Engineer: The surface this antibody Fv covers, on a bacterial alpha/beta fold hydrolase, is a patch of loops and helices where aromatic and aliphatic side chains lie among a few charged ones.

The target is: MADPVPAGPWKSAFADVNGLRMHYVEQGVGPLVLLLHGFPELWYSWRHQLPALAQAGYRAVAPDLRGYGRTGGSGSLADYSIRNLVADIQGLLDALGEKQSVLVGHDFGAVLAWNAALLAPERVRAVAALSNRLPSQAP

The starting antibody is: VH: QVQLVQSGAEVKKPGASVKVSCKASGYDFEVFFMHWVRQAPGQGLEWMGWIQPELGMTNFAQIFQGRVTLTRDTSISTAYMDLNRLKSDDTAVYYCARFLFYSPPIIKDDKFVWGAGTTVTVSS VL: DIQMTQSPSSLSASVGDRVTITCQASQDITILLNWYQQQPGKAPKLLIYDATNLHTGVPSRFSGSGSGTDFTFTISSLQPEDIGTYYCQQTSLTSTFGGGTKLEIK

Co-folded model of the target and the binder:
Amino acid sequence: MADPVPAGPWKSAFADVNGLRMHYVEQGVGPLVLLLHGFPELWYSWRHQLPALAQAGYRAVAPDLRGYGRTGGSGSLADYSIRNLVADIQGLLDALGEKQSVLVGHDFGAVLAWNAALLAPERVRAVAALSNRLPSQAP
Amino acid sequence: QVQLVQSGAEVKKPGASVKVSCKASGYDFEVFFMHWVRQAPGQGLEWMGWIQPELGMTNFAQIFQGRVTLTRDTSISTAYMDLNRLKSDDTAVYYCARFLFYSPPIIKDDKFVWGAGTTVTVSS
Amino acid sequence: DIQMTQSPSSLSASVGDRVTITCQASQDITILLNWYQQQPGKAPKLLIYDATNLHTGVPSRFSGSGSGTDFTFTISSLQPEDIGTYYCQQTSLTSTFGGGTKLEIK
Repeated sequence: MADPVPAGPWKSAFADVNGLRMHYVEQGVGPLVLLLHGFPELWYSWRHQLPALAQAGYRAVAPDLRGYGRTGGSGSLADYSIRNLVADIQGLLDALGEKQSVLVGHDFGAVLAWNAALLAPERVRAVAALSNRLPSQAP
Repeated sequence: QVQLVQSGAEVKKPGASVKVSCKASGYDFEVFFMHWVRQAPGQGLEWMGWIQPELGMTNFAQIFQGRVTLTRDTSISTAYMDLNRLKSDDTAVYYCARFLFYSPPIIKDDKFVWGAGTTVTVSS
Repeated sequence: DIQMTQSPSSLSASVGDRVTITCQASQDITILLNWYQQQPGKAPKLLIYDATNLHTGVPSRFSGSGSGTDFTFTISSLQPEDIGTYYCQQTSLTSTFGGGTKLEIK
């Protein structure tokens, strides 16, 4: 059983998403911002951004991606295709009652955010990629 | 079991191009990134780039941008590496490798699998 | 691109010795670092993944430690079959390698 969510100003929840019981943490009200963690991170990597975005007037949501944290997943490599991970993102938007979101991604989360913008552009308002571990990746 | 089978050795002249193939089996080829790494004689390992086979997305090491092209044919589970404007210092063994970027702890499969390598010799 | 600085570049040791090899990344890569052994004419063989995890079938005398930018690989008691060149590999969004450490047995 996964460890409890640390106490904070946020709320923990689950949603049935693309055949998965996805864990996410949310804070705030307003336009949706999804915060997509990298490997081997969790929603917890966004613990400082959740309150900052909420205070700025956004609905901030940080899921545990498929295979991580309280979401879990299968041991089958086939479940972890980019298309299926983007389907997870679309399913989360549906569960949250949102047509679109800003996607903020870190490392692999940035790759996922860009692929969501390519595969499902109607669901993505904007992408912000955080890749401070790769300062030499300019053009 | 995962296998990466590479095409045979090549001998090329400077200025030519080479295309190395890598046929994958034992896993869903479209799902995971294929990497290319080379090793010049007596030298270390040098990462060249990756391709995501499902979408055809690519990324290259800066020193190879403009000279390397990565492609694939998903119908035969085969990745290809093309290197153009060959120079003598491109003489190397070229490896394909499947490195899993997205590797949650629940995945128990081999995460880092290498081909046996393809020797490319560039000489006048 | 992330630069990986590996030291030493070569090393000679006796059977039974403790061997230590280090890698330093030019930026924080968390735990995304592997260690390989390569013998002449062969593809690299994975020993350690994600800084500390022993790959299946690898003897327990091999270990890895570190996170962030500084990583260490250790052979607790050197054996004759451990000869070869050792490489670290960062595995974030790209995949760059250290310069290698050639290990010879006295």

Analyst: Every structure and outcome we discuss is computed, and none comes from an experiment. Antibody residues carry H: or L: for the heavy or light chain, numbered sequentially along each, while unprefixed residues are the target's. Each candidate is built on and compared with the best design so far, the reference.

Engineer: What does H:Phe32Arg + H:Ile107Trp do? Both original residues touch Leu77, and the isoleucine, in CDR-H3, also meets Gly75 and Tyr80.

Analyst: This candidate is expected to be a much weaker binder, and it has no reliable pose. A charge beside Leu77 or a bulky indole against the loop may be responsible.

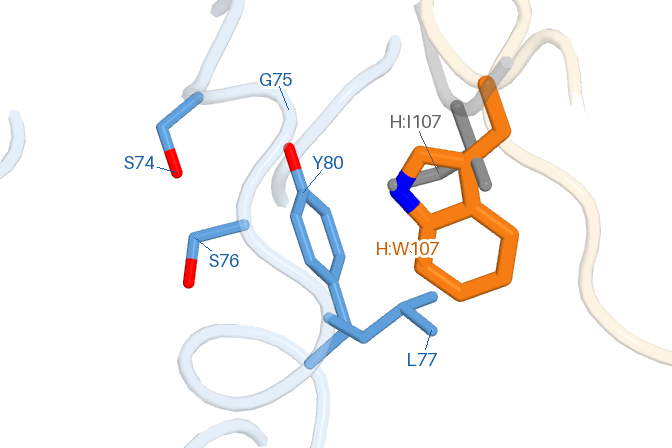
H:Ile107Trp near Gly75, Leu77 and Tyr80, with the old side chain gray, the new one orange and target residues blue. Here and below, any dashes link polar atoms that lie close in one sampled model; the text goes by what most predictions agree on, which may be fewer bonds.

Engineer: And H:Met57Tyr + H:Tyr102Lys + H:Pro104Met + L:Leu32Trp? H:Tyr102 hydrogen-bonds to the Arg66 backbone amid Tyr68, Tyr80, Leu85 and Phe108. The proline meets Gly67, Tyr68 and Tyr80, the methionine grazes Asn115, and the leucine touches Phe39.

Analyst: The predicted effect is strongly negative, with no trustworthy placement. Lysine in a largely hydrophobic pocket is a plausible cause, though any of the four could contribute.

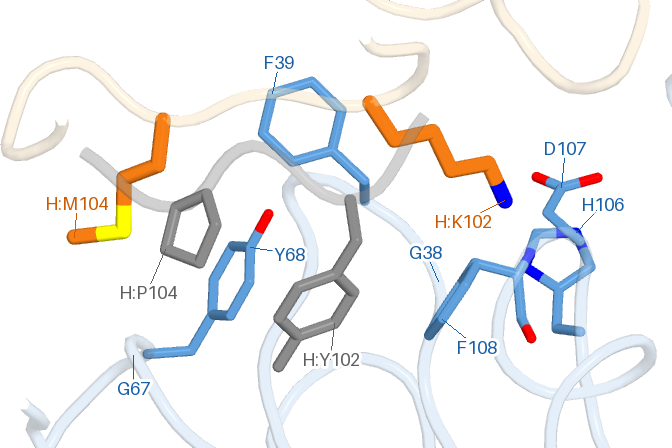
H:Tyr102Lys + H:Pro104Met laid onto the earlier pose, near Phe39, Tyr68 and Phe108.

Engineer: What about H:Glu54Asp + L:Thr30Asn? The CDR-H2 glutamate forms a salt bridge with Arg83, and the CDR-L1 threonine only brushes Pro40 and Arg133.

Analyst: It is expected to be a stronger binder and becomes the reference. Aspartate keeps the bridge, L:Asn30 and L:Leu32 settle against Pro40, and L:Asp1 pairs with Arg133. A closer light-chain fit may explain it, but neither mutation is isolated.

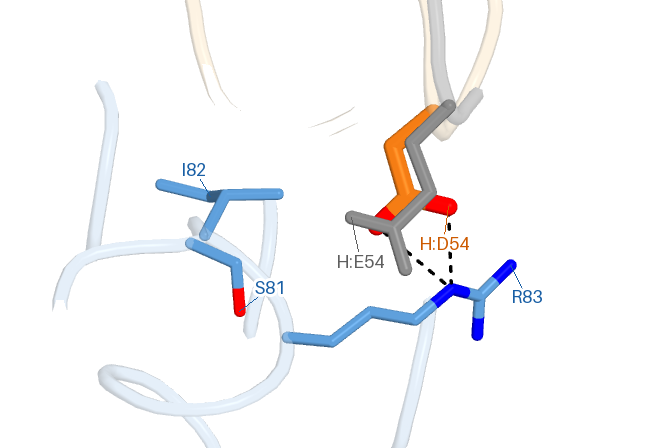
H:Glu54Asp beside Ser81, Ile82 and Arg83.

Engineer: H:Leu100Tyr + L:Leu32Phe replaces leucines resting on Leu77 and Pro40, respectively. How does it fare?

Analyst: The predicted effect is large and negative. The rings keep those partners, while heavy-chain contacts with Arg133 and Ala138 disappear. Perhaps the added bulk shifts the antibody.

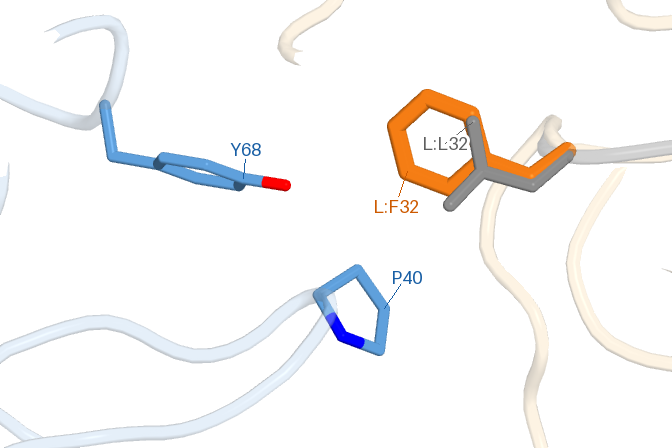
L:Leu32Phe near Pro40 and Tyr68, with the old binder laid onto the new pose.

Engineer: What happens with H:Asp54Leu, which removes the acid paired with Arg83?

Analyst: Predicted binding is about unchanged, so the reference stays. Leucine lies against Arg83 and Leu119, and H:Glu30 now forms a salt bridge with Arg83, which may compensate.

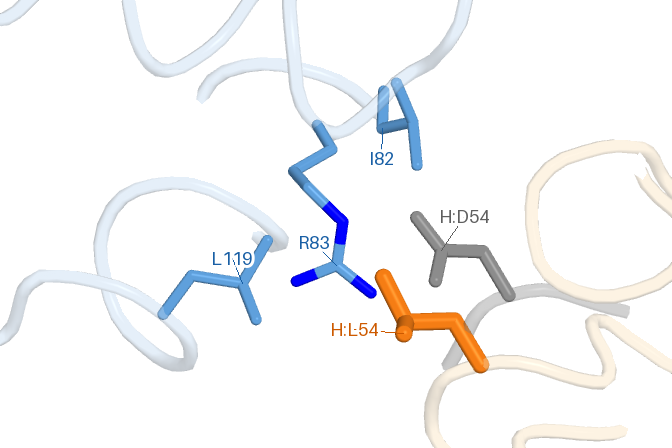
H:Asp54Leu among Ile82, Arg83 and Leu119.

Engineer: And H:Pro104Leu + L:Leu93Lys? The proline sits against Gly67, Tyr68 and Tyr80, and the CDR-L3 leucine against Asp107.

Analyst: A much weaker binder is expected, and its pose is uncertain. Proline may hold CDR-H3 in shape, which would fit both candidates that replace it, but each carries other mutations.

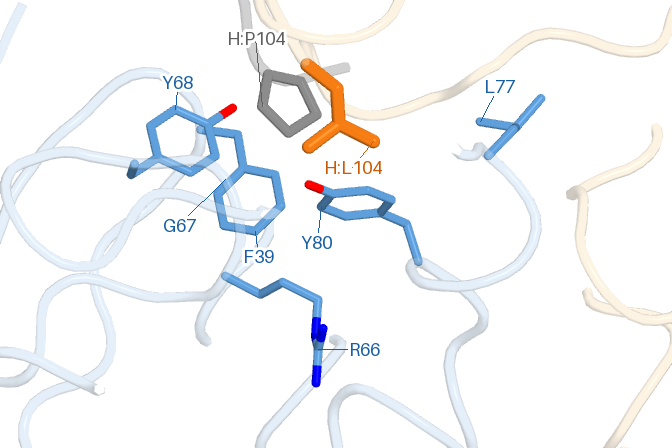
H:Pro104Leu near Gly67, Tyr68 and Tyr80.

Engineer: What does L:Leu32Lys do alone? That leucine currently rests on Pro40.

Analyst: The predicted effect is positive, and this becomes the reference. Lysine lies along Phe39, hydrogen-bonds to its backbone and forms a salt bridge with Asp107. It probably suits the site because its hydrocarbon stem covers the ring while its charged tip reaches polar partners.

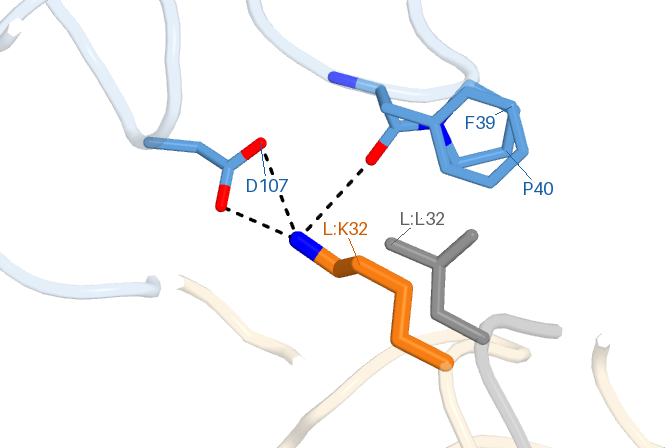
L:Leu32Lys with Phe39, Pro40 and Asp107.

Engineer: Consider H:Ser103Asn + L:Lys32Leu. The serine skims Phe39 and Tyr68, and the lysine holds Phe39 and Asp107.

Analyst: That is expected to be a weaker binder. Both new residues touch Phe39, but the lysine's salt bridge and hydrogen bond are gone. Given the previous candidate, that loss is the likely cause.

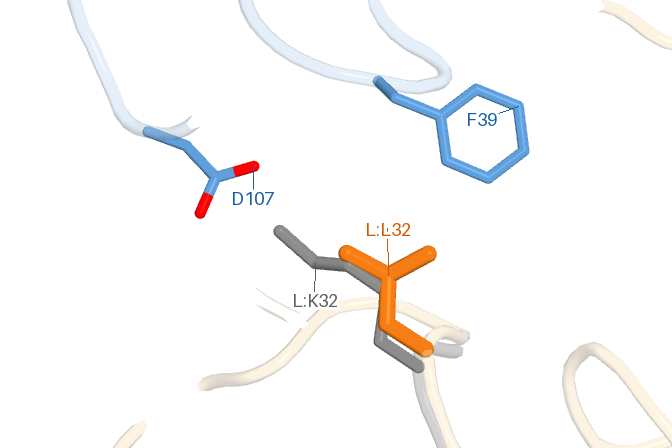
L:Lys32Leu beside Phe39 and Asp107.

Engineer: How about H:Asp54Glu + H:Ile106His? The aspartate pairs with Arg83, and the CDR-H3 isoleucine covers Ser74 and Gly75.

Analyst: Here the predicted effect is negative. Glutamate keeps the bridge and adds a hydrogen bond to the Ile82 backbone, while histidine retains only Gly75. The polar ring may fit this loop less well, though the two effects cannot be separated.

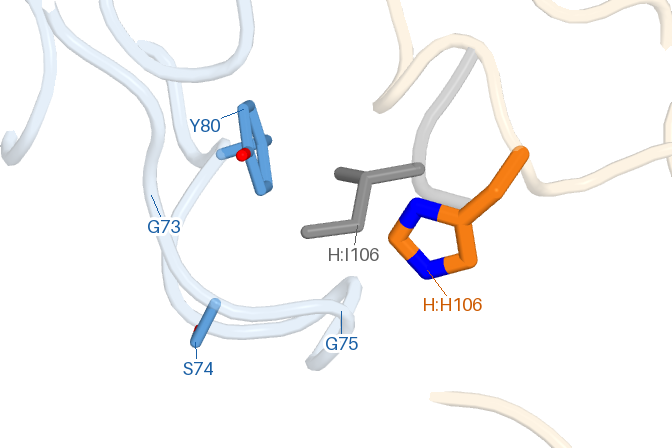
H:Ile106His near Gly73, Ser74, Gly75 and Tyr80.

Engineer: What about H:Asp54Glu + H:Met57Gln + H:Phe101Gln + H:Ser103Asn? In the reference, the aspartate engages Arg83 and the methionine Leu118. The phenylalanine and serine graze Phe39, the serine also Tyr68.

Analyst: This is expected to be a stronger binder, and all four carry forward. H:Glu54 keeps the bridge and hydrogen-bonds to the backbones of Ile82 and Arg83. H:Gln57 hydrogen-bonds to Asn115, and H:Gln101 brushes Phe108. H:Asn103 meets Phe39 and bonds through its own backbone to Tyr68. The added hydrogen bonds plausibly help together.

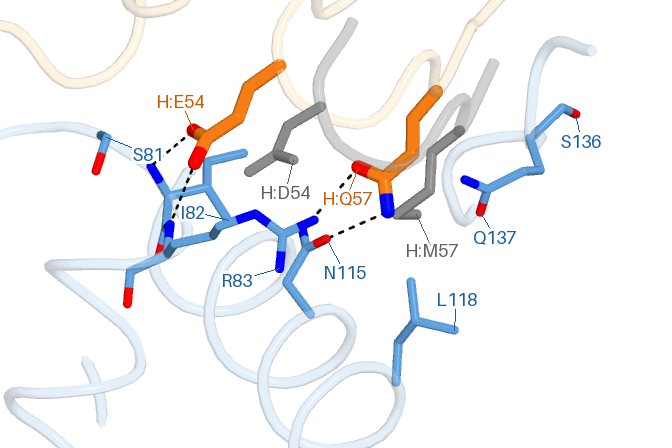
H:Met57Gln + H:Asp54Glu near Ile82, Arg83, Asn115 and Leu118.

Engineer: And H:Phe99Val + H:Asp110Asn? Neither CDR-H3 residue has a lasting contact with the target.

Analyst: The predicted effect is positive, making this the reference. The replacements also lack steady contacts. Elsewhere H:Leu55 gains Asn115 and H:Val31 loses Tyr80, which does not really explain the result.

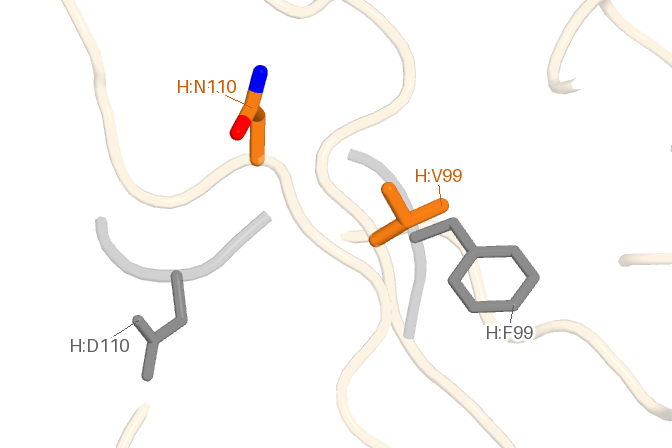
H:Asp110Asn + H:Phe99Val, with the old binder laid onto the new pose and no target residue close enough to draw.

Engineer: Take H:Leu55Phe + H:Tyr102Ile + H:Ile107Ala + L:Thr94Val. The leucine touches Ile82, Asn115 and Leu119, and the tyrosine occupies its pocket, bonded to Arg66. The isoleucine covers Gly75, Leu77 and Tyr80, while the threonine has no steady partner.

Analyst: It is expected to be a far weaker binder. H:Ile102 stays in the pocket without the Arg66 bond, and H:Ala107 hardly reaches the target. Those losses probably outweigh new contacts such as H:Phe55 with Arg83 and L:Val94 with Arg133.

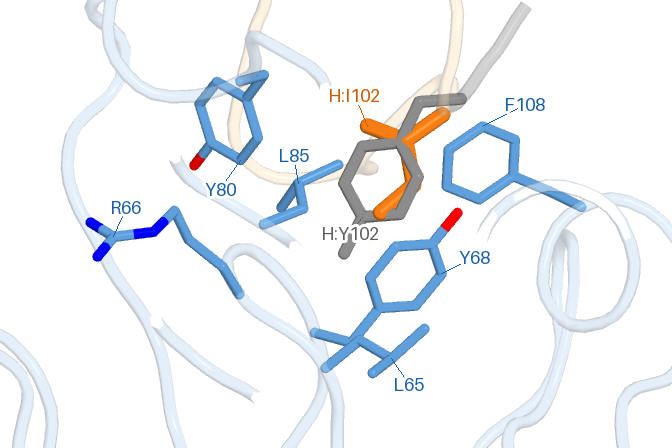
H:Tyr102Ile among Leu65, Arg66, Tyr68, Tyr80, Leu85 and Phe108.

Engineer: What does the reversal H:Gln101Phe do? The glutamine now rests on Phe108.

Analyst: Its predicted effect is negative. Phenylalanine touches Asp107 as well as Phe108, but L:Leu93 loses Asp107 and Val111, so the ring may displace its light-chain neighbor. This single mutation supports glutamine here.

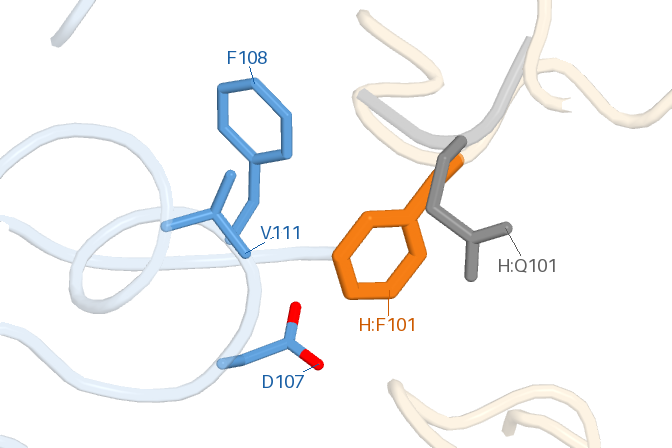
H:Gln101Phe beside Asp107, Phe108 and Val111.

Engineer: And L:Thr94Tyr, at a CDR-L3 position without a steady target contact?

Analyst: The predicted effect is strongly negative. Tyrosine finds no stable partner either, and the heavy chain loses contacts with Ser81 and Gly73, along with the H:Tyr102 backbone bond to Tyr68. An indirect shift is possible, but the cause is unclear.

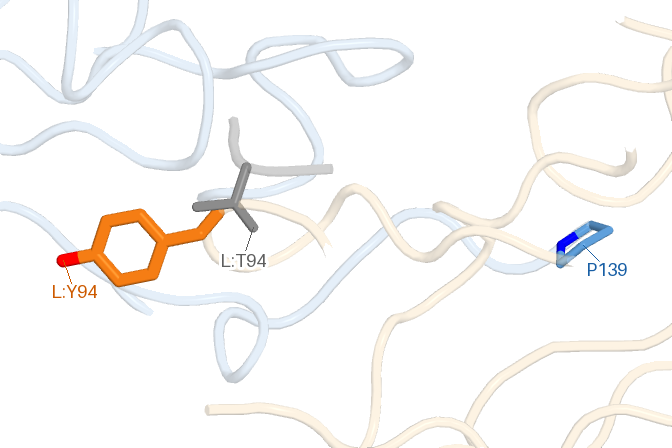
L:Thr94Tyr with Pro139.

Engineer: Which design comes out best overall?

Analyst: The one carrying H:Met57Gln + H:Phe99Val + H:Phe101Gln + H:Ser103Asn + H:Asp110Asn + L:Thr30Asn + L:Leu32Lys, with H:Glu54 restored. It is expected to be a much stronger binder than the start, and its interface is modelled with confidence.

Its sequence is: VH: QVQLVQSGAEVKKPGASVKVSCKASGYDFEVFFMHWVRQAPGQGLEWMGWIQPELGQTNFAQIFQGRVTLTRDTSISTAYMDLNRLKSDDTAVYYCARVLQYNPPIIKDNKFVWGAGTTVTVSS VL: DIQMTQSPSSLSASVGDRVTITCQASQDINIKLNWYQQQPGKAPKLLIYDATNLHTGVPSRFSGSGSGTDFTFTISSLQPEDIGTYYCQQTSLTSTFGGGTKLEIK

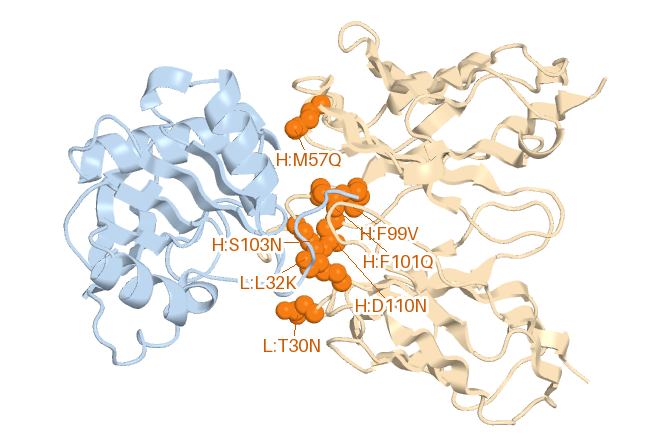
The final complex, with the target pale blue, the binder pale orange and side chains that differ from the start as orange spheres.

Engineer: So what does this target want from a binder?

Analyst: The predictions favor a CDR-H3 core with H:Tyr102 in the pocket lined by Tyr68, Tyr80 and Phe108, H:Pro104 beside it, and aliphatic H:Ile106 and H:Ile107 along the stretch from Gly73 to Tyr80. That evidence comes from combined mutations. Single mutations support L:Lys32 reaching Phe39 and Asp107, and glutamine over phenylalanine at H:101. In CDR-H2, the best design has an acid facing Arg83 and an amide facing Asn115, although leucine can stand in at H:54. The predictions argue against charging or shrinking the core, replacing its proline, or adding large rings at L:94 and possibly L:32.